# Mutating a nanobody against a Herbaspirillum DUF2513 protein

The surface covered by this nanobody, on a DUF2513 domain-containing protein from Herbaspirillum, combined helices, strands and loops. The helices presented charged side chains among hydrophobic ones, a short loop between two strands displayed a methionine and a histidine, and another loop offered a leucine and a tyrosine.

Target sequence: MKRDKALMGEILKQLASFGTLYGDVEKIQSALPGQVAPEVILHHLRLLYDRGLAAVDMHNFWRVTDQGYDALEAGGDLFSKHDAPPPGHRGIDN

Starting nanobody (VHH) sequence: QVQLVETGGGLVQPGGSLRLSCTASGFGIKLHAMNWVRQAPGKGLEWLSLIMGAFGFPSYADSVKGRFTISRDNAKNTLYLQMNSLQPDDTAVYFCARSKQNEDRPSEVIFAHWGQGTQVTVSS

In silico complex, binder last:
């Protein structure tokens, strides 16, 4: 099954939109434009998991990770390392 | 319409084995965490096992670990519970259920779409 980078970004965006609720494939499918097969959505959720952008619990509920929010805030660049600001630089005078 | 149907229960002697089936319709079992739960006579519900949808990892309650095995056949949309070394204390109605987020309490998990259950009786 092919990797669709635009779909990965859209899935991550939809997961972030659920607020305090977790996502599942059916909720994501309902929120996506067009008709994306559930197996395609699951495949791309696994790809987001592999990149640390999404997490899943033992009950198969999906959420966005902190790293996933960083990616969304950077304009959806899922393949860059925008994990955190550089290690603390102390701009404090002595 | 979401439906779950359990089959495969019956009468078995102590030490025996039994395989339960749970056939789902209206959704794909690989998309959700699927659970086995039982209710012994006069007791509450006891969670036994789950298999998570995304990666197929199983989990077990300590009371059944090593004796019971959860599995699934995604092509048949069917969940299984292989039960070995059955004891009288395993006598119960066995249900399959899908995990669901409680929308009013999102940190809480509930079990949804219960089947009718299948009776397992372990007796001499």

All structures and effects on binding were computed with a model, not measured. Numbering runs sequentially along each chain and follows no antibody scheme. Each step mutated the baseline, the best design up to that point, within the binder's three recognition loops, CDR1, CDR2 and CDR3.

## Step 1: S99Q

S99 in CDR3, which lay against target H59 and hydrogen-bonded to it, became glutamine. The variant was predicted to bind more weakly and was set aside. It could not be placed reliably on the target, but glutamine may have been too long for a space that suited serine.

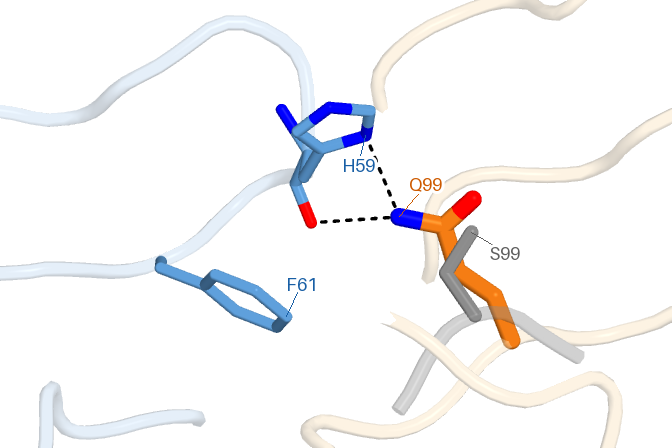
S99Q is shown near target H59 and F61, with the old side chain gray, the new one orange and target residues blue. Throughout, dashed lines are the polar contacts of just the one model drawn; the discussion ignores those that don't recur across predictions.

## Step 2: N35D and Q101P

N35D changed a CDR1 residue that only grazed target H59. Q101P replaced a CDR3 glutamine that rested on target L21, Y22 and F61 and hydrogen-bonded to the Y22 backbone. Predicted binding was far weaker, and the baseline stood. No trustworthy pose emerged. Proline lacks glutamine's amide and constrains the backbone, a plausible cause, although the new charge at binder position 35 could also have contributed.

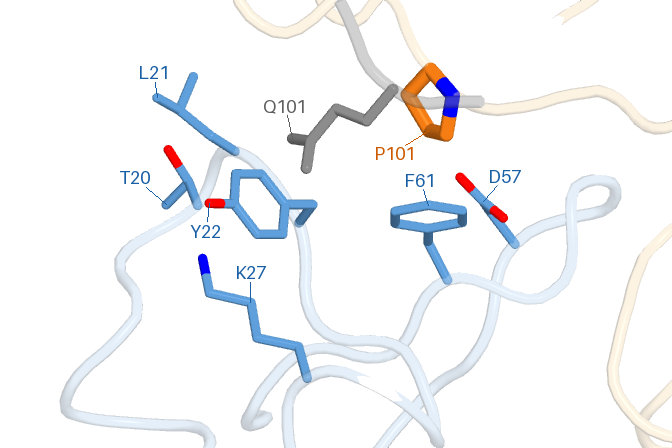
Q101P is shown with target T20, L21, Y22, K27, D57 and F61.

## Step 3: A33T

Threonine replaced A33, a CDR1 residue sitting against target H59. The variant was predicted to bind about as tightly as the baseline and was not kept. T33 retained that contact and hydrogen-bonded to the backbone of target M58 and N60. Losses elsewhere may have cancelled the gain: binder L31 left target V25, and binder G53 lost its backbone hydrogen bond to target N60.

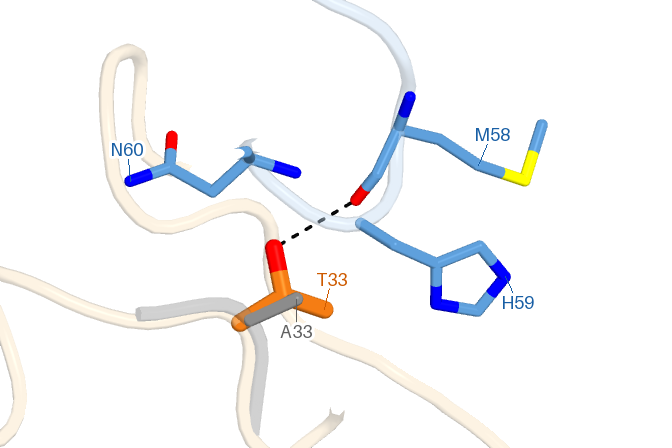
A33T appears beside target M58, H59 and N60.

## Step 4: V109G

V109G removed a CDR3 side chain nestled against target H59 and F61. The mutant, predicted to bind far more weakly, was dropped. Its position on the target was uncertain, but glycine probably left both rings less covered and made the loop more flexible.

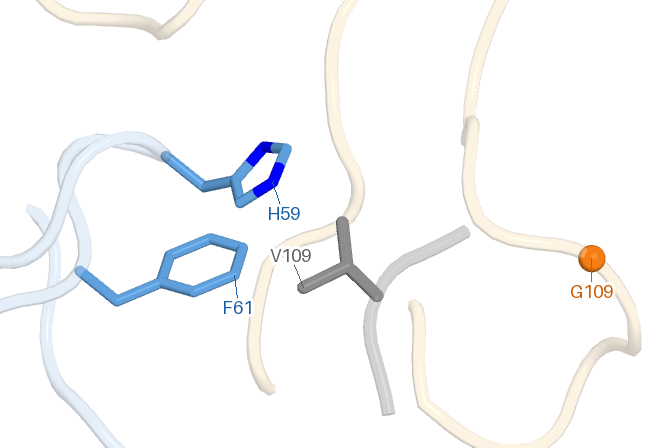
V109G is overlaid on the earlier design's pose, near target H59 and F61.

## Step 5: F111H

F111 in CDR3, which had no lasting contact with the target, became histidine. Predicted binding was essentially unchanged, so the baseline stayed. Histidine found no steady partner either, suggesting that this side chain contributed little to the interface.

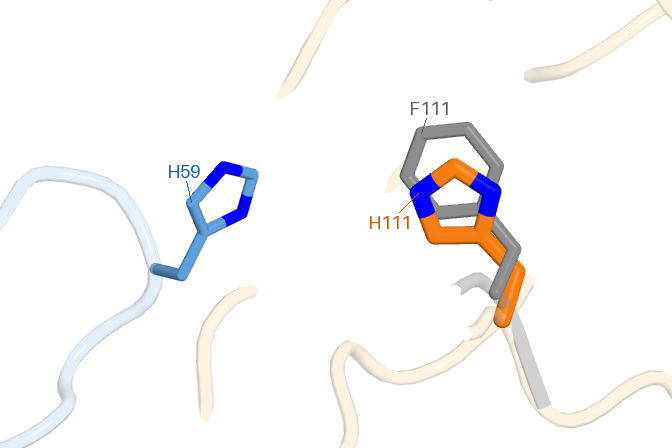
F111H is drawn with target H59.

## Step 6: S59N

S59N enlarged a CDR2 residue that just brushed target M58. The model predicted similar binding, and serine remained. N59 made fuller contact with target M58, while binder L31 lost touch with target V25, perhaps an even trade.

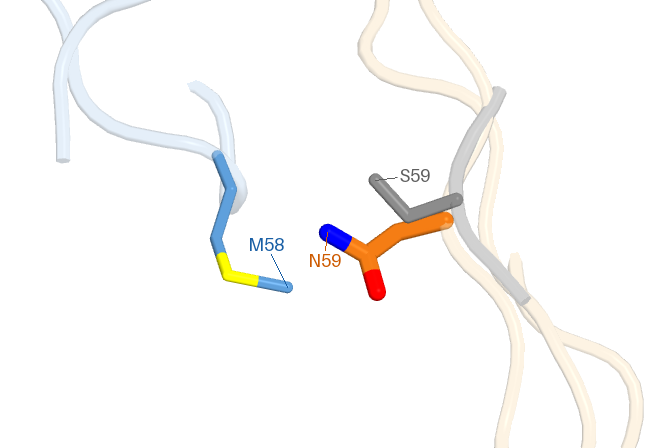
S59N is shown next to target M58.

## Step 7: L50F and F55Q

Two CDR2 residues changed together: L50, which touched target M58, became phenylalanine, and F55, which lay across target R46, Y49 and V56, became glutamine. The pair was predicted to bind far more weakly and was discarded. There was no dependable pose to inspect. Glutamine may have been a poor substitute for a flat ring against arginine and tyrosine, or the larger F50 may have crowded its neighbors.

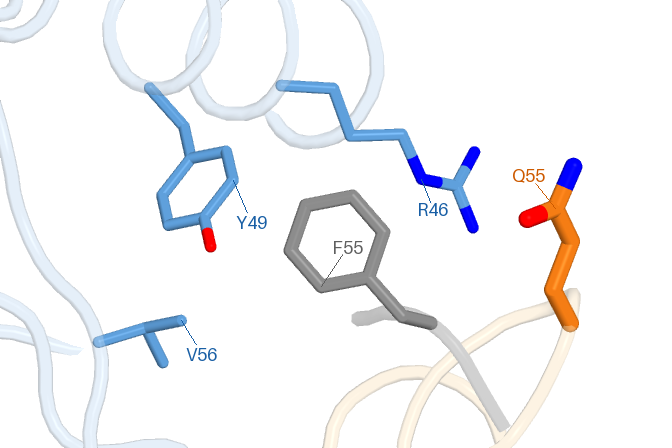
F55Q is superimposed on the earlier design's pose, with target R46, Y49 and V56.

## Step 8: L50M and M52W

Also in CDR2, L50M altered the residue against target M58, and M52W the one against target V56. Weaker binding was predicted, and neither mutation was retained. The model did not settle on a pose. Tryptophan's rigid bulk might not have fitted where flexible methionine did, but its effect could not be separated from that of L50M.

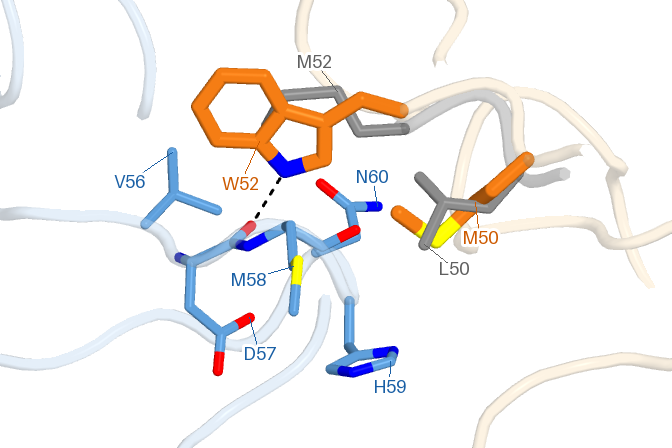
M52W and L50M appear with target V56, D57, M58, H59 and N60.

## Step 9: H32F

H32 in CDR1, which leaned on target E26 and hydrogen-bonded to it, became phenylalanine. This variant was predicted to bind more tightly and became the baseline. F32 gave up the hydrogen bond but covered target D24 as well as E26. Acidic side chains have nonpolar carbons too, and broader packing against them may have outweighed a polar bond that had to compete with water.

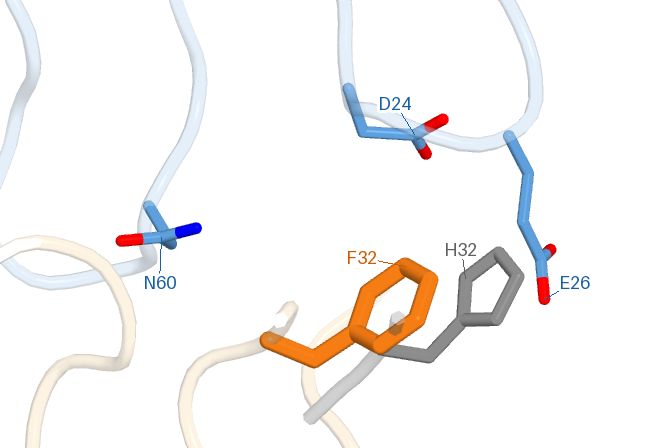
H32F is shown with target D24, E26 and N60.

## Step 10: L31Y

Tyrosine replaced L31 in CDR1, which contacted target V25, P38 and L42 and hydrogen-bonded through its backbone to target N60. The prediction was for tighter binding, so L31Y joined H32F in the baseline. Y31 kept those contacts and also reached target E39, packing against it and hydrogen-bonding to its side chain and backbone. Either fuller coverage of this helical patch or the new polar bonds could have explained the gain.

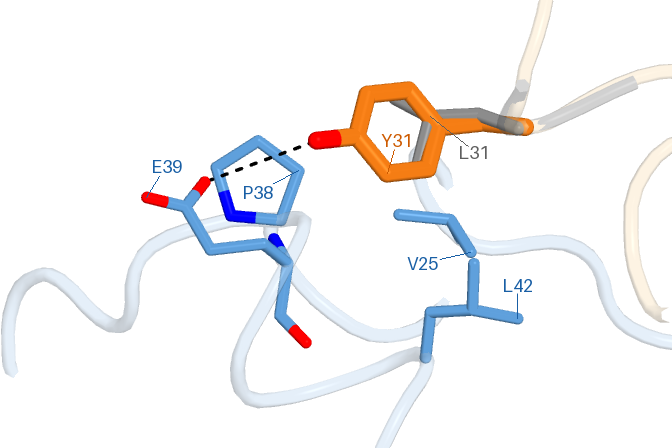
L31Y is drawn among target V25, P38, E39 and L42.

## Step 11: Q101Y and E103R

In CDR3, Q101Y replaced the glutamine that contacted target L21, Y22 and F61, while E103R reversed the charge of a residue resting on target L21. Binding was predicted to be far weaker, leaving the baseline as it was. Y101 touched the same residues but lacked the hydrogen bond to the target Y22 backbone. R103 hardly reached target L21, and binder P106 lost contact with it. Either mutation might have unsettled the loop.

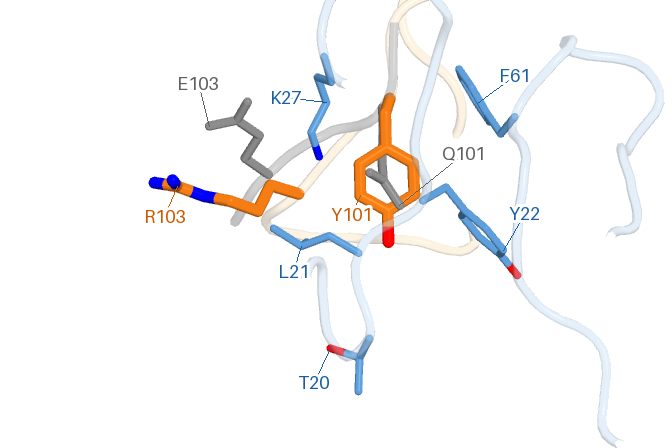
Q101Y and E103R are shown with target T20, L21, Y22, K27 and F61.

## Step 12: N35Y and S59V

N35Y in CDR1 and S59V in CDR2 changed residues that only skimmed target H59 and M58, respectively. The double mutant was predicted to bind more weakly and was not adopted. V59 remained peripheral. Y35 packed against target H59 and hydrogen-bonded to it, but binder S99 lost those same interactions, suggesting that tyrosine had displaced a better-suited partner.

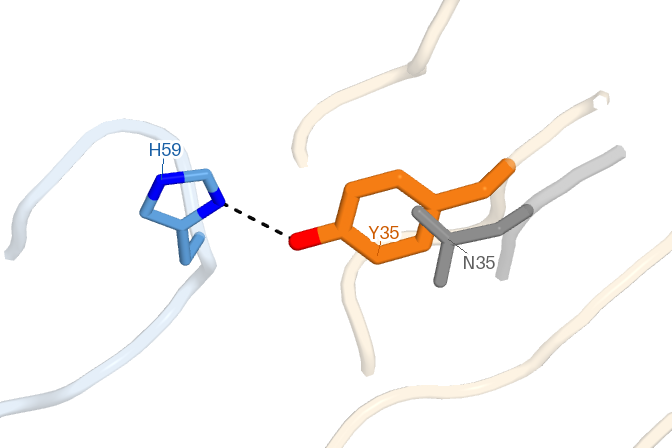
N35Y appears beside target H59.

## Step 13: N35Y and Q101Y

Tyrosines replaced both N35, at the fringe of target H59, and Q101, against target L21, Y22 and F61. This combination was predicted to bind far more weakly, and the baseline held. Y35 again took over target H59 from binder S99. Y101 touched target T20, Y22 and F61 without the backbone hydrogen bond, and binder P106 left target L21, although binder E103 gained a salt bridge to target K27. Every variant lacking Q101 fared very poorly, which implicated its loss, though it was never mutated alone.

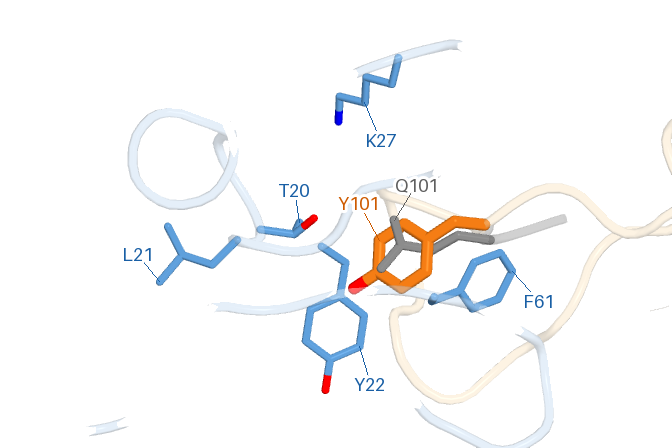
Q101Y is drawn with target T20, L21, Y22, K27 and F61.

## Step 14: Y31F

Y31F removed the hydroxyl from the CDR1 tyrosine that hydrogen-bonded to target E39. The variant was predicted to bind about equally well, and tyrosine stayed. F31 lost those bonds but preserved the packing on target V25, P38, E39 and L42 and the backbone bond to target N60. The ring, more than the hydroxyl, therefore seemed responsible for the gain in step 10.

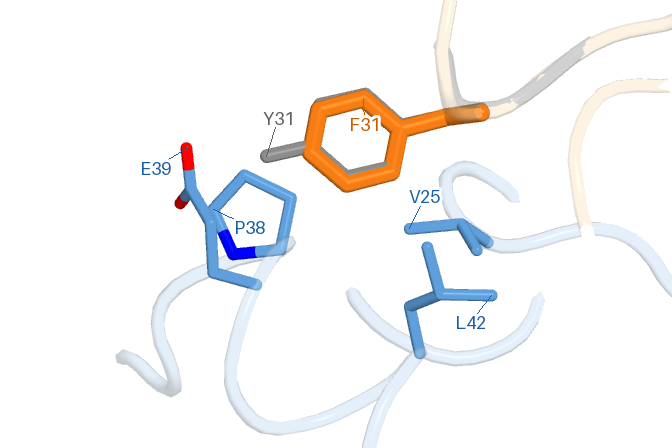
Y31F is shown among target V25, P38, E39 and L42.

## Step 15: G53K

Lysine replaced G53 in CDR2, whose backbone hydrogen-bonded to target N60. Far weaker binding was predicted, and glycine was retained. No reliable pose was obtained. Since that hydrogen bond had vanished in step 3 without a net penalty, the likelier problem was fitting a long, charged side chain where there had been none.

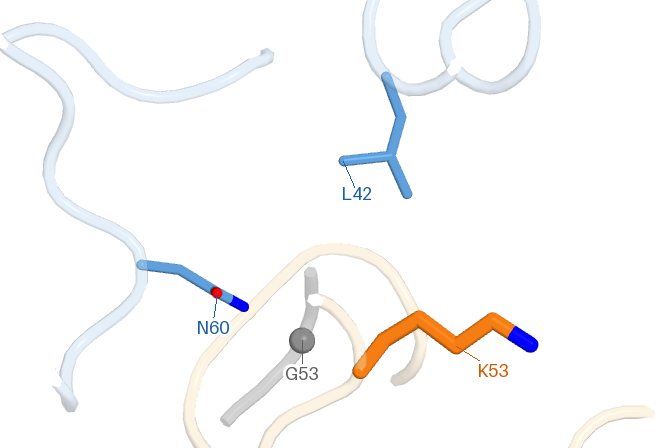
G53K appears with target L42 and N60.

## Step 16: Y31V and E103M

Y31V shrank the CDR1 residue covering target V25, P38, E39 and L42, and E103M removed a CDR3 charge beside target L21. The variant was predicted to bind much more weakly and was abandoned. Its contacts could not be assigned with confidence. Valine was probably too short to span the patch that leucine and the aromatic rings had reached, though E103M may have shared the blame.

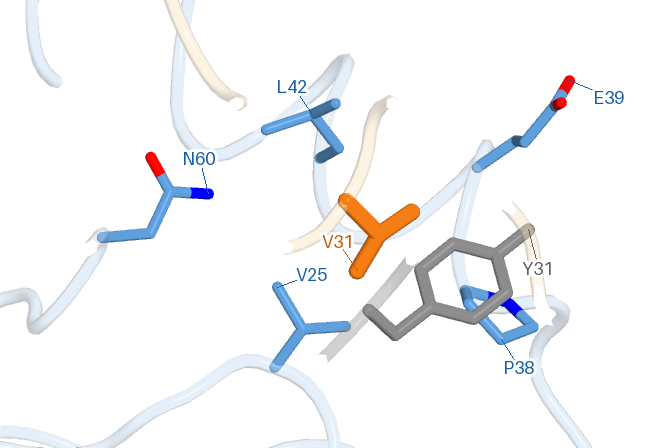
Y31V is shown with target V25, P38, E39, L42 and N60.

## Step 17: A33S and S107G

A33S added a hydroxyl to the CDR1 residue against target H59, and S107G trimmed a CDR3 residue with no persistent target contact. Together they were predicted to tighten binding, and both entered the baseline. S33 kept its contact and hydrogen-bonded to the backbone of target M58 and N60, while binder G53 lost its bond to N60. G107 lightly brushed target Y22 and F61.

Threonine had made the same bonds in step 3, in an earlier baseline, without benefit. The smaller serine may have fitted more easily, or glycine may have let CDR3 relax, but neither mutation was tested alone.

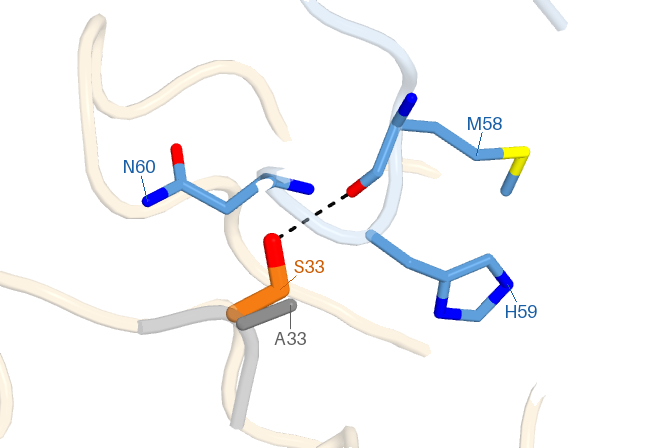
A33S is drawn beside target M58, H59 and N60.

## Step 18: V109L

V109L lengthened the CDR3 side chain lying against target H59 and F61. The mutant was predicted to bind more weakly, so valine stayed. L109 kept target H59 but lost F61, while binder M52 gained contact with target M58. Together with step 4, this suggested that valine had the size and shape to meet both rings.

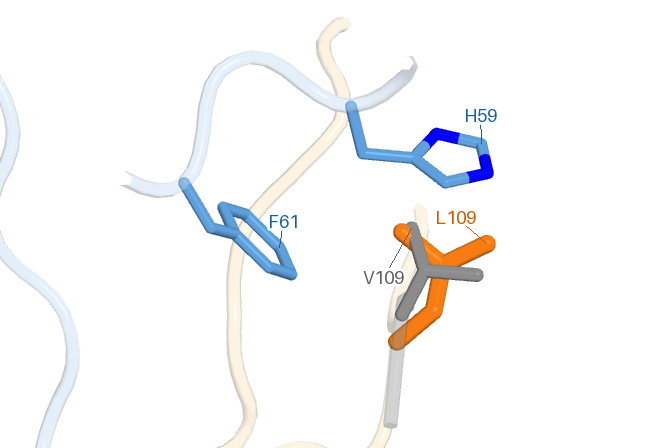
V109L appears with target H59 and F61.

## Step 19: P106N

P106 in CDR3, which rested on target T20 and L21 in this baseline, became asparagine. Predicted binding weakened, and the mutation was rejected. N106 made no stable target contact, and a salt bridge gained between binder E103 and target K27 apparently did not compensate. Proline probably supplied both a nonpolar surface and a useful constraint on the loop.

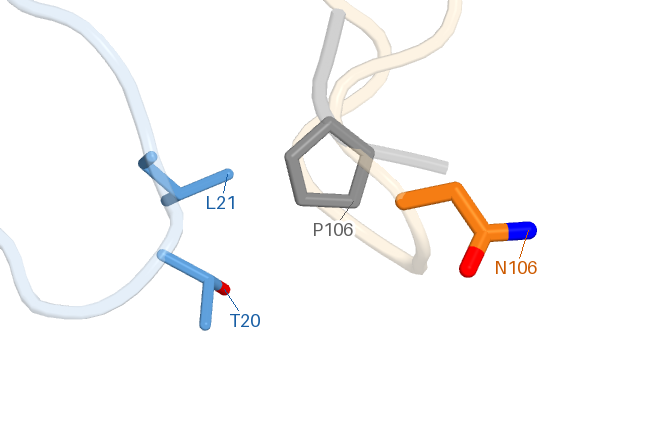
P106N is shown near target T20 and L21.

## The final design: L31Y, H32F, A33S and S107G

The highest-ranked variant was the baseline from step 17. It was predicted to bind far more tightly than the starting nanobody, and its interface was modelled with confidence.

Final sequence: QVQLVETGGGLVQPGGSLRLSCTASGFGIKYFSMNWVRQAPGKGLEWLSLIMGAFGFPSYADSVKGRFTISRDNAKNTLYLQMNSLQPDDTAVYFCARSKQNEDRPGEVIFAHWGQGTQVTVSS

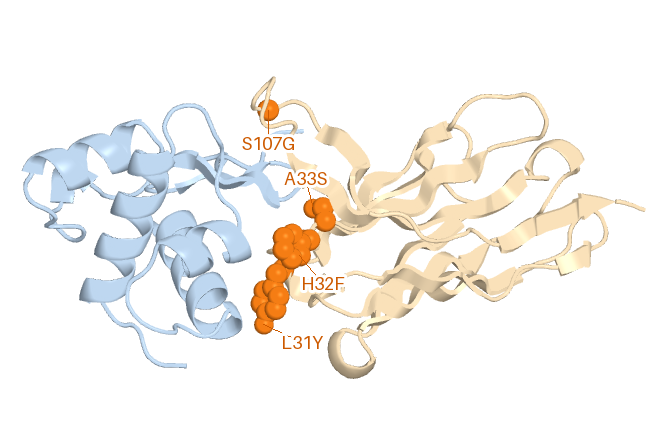
The whole final complex is shown with the target pale blue, the binder pale orange and the side chains that differ from the start as orange spheres.

## What this target wants from a binder

In CDR1, the predictions favored aromatic rings: tyrosine or phenylalanine at position 31 over target V25, P38, E39 and L42, and phenylalanine at 32 against target D24 and E26. Around target H59 they favored compact binder residues, with serine at 99, valine at 109 and a small side chain at 33, where serine did best when accompanied by G107.

The target loop from T20 to Y22 was best served by binder Q101, with its hydrogen bond to the target backbone, and P106. In CDR2, the favored design kept glycine at 53 and hydrophobic L50, M52 and F55 against target M58, V56, Y49 and R46, though those three binder residues were only mutated in pairs. Salt bridges from binder K30 and R98 to target E39 and E26, respectively, went untested, as did binder A54's backbone bonds to target R46 and N60.

The predictions disfavored lysine at binder position 53, glutamine at 99, asparagine at 106, and glycine or leucine at 109. They also went against combinations that removed Q101 or F55, shrank position 31 to valine, or put large rings at 35, 50 or 52. Overall, they favored close packing that preserved the main neighboring contacts, and an extra hydrogen bond or salt bridge was no guarantee of tighter predicted binding.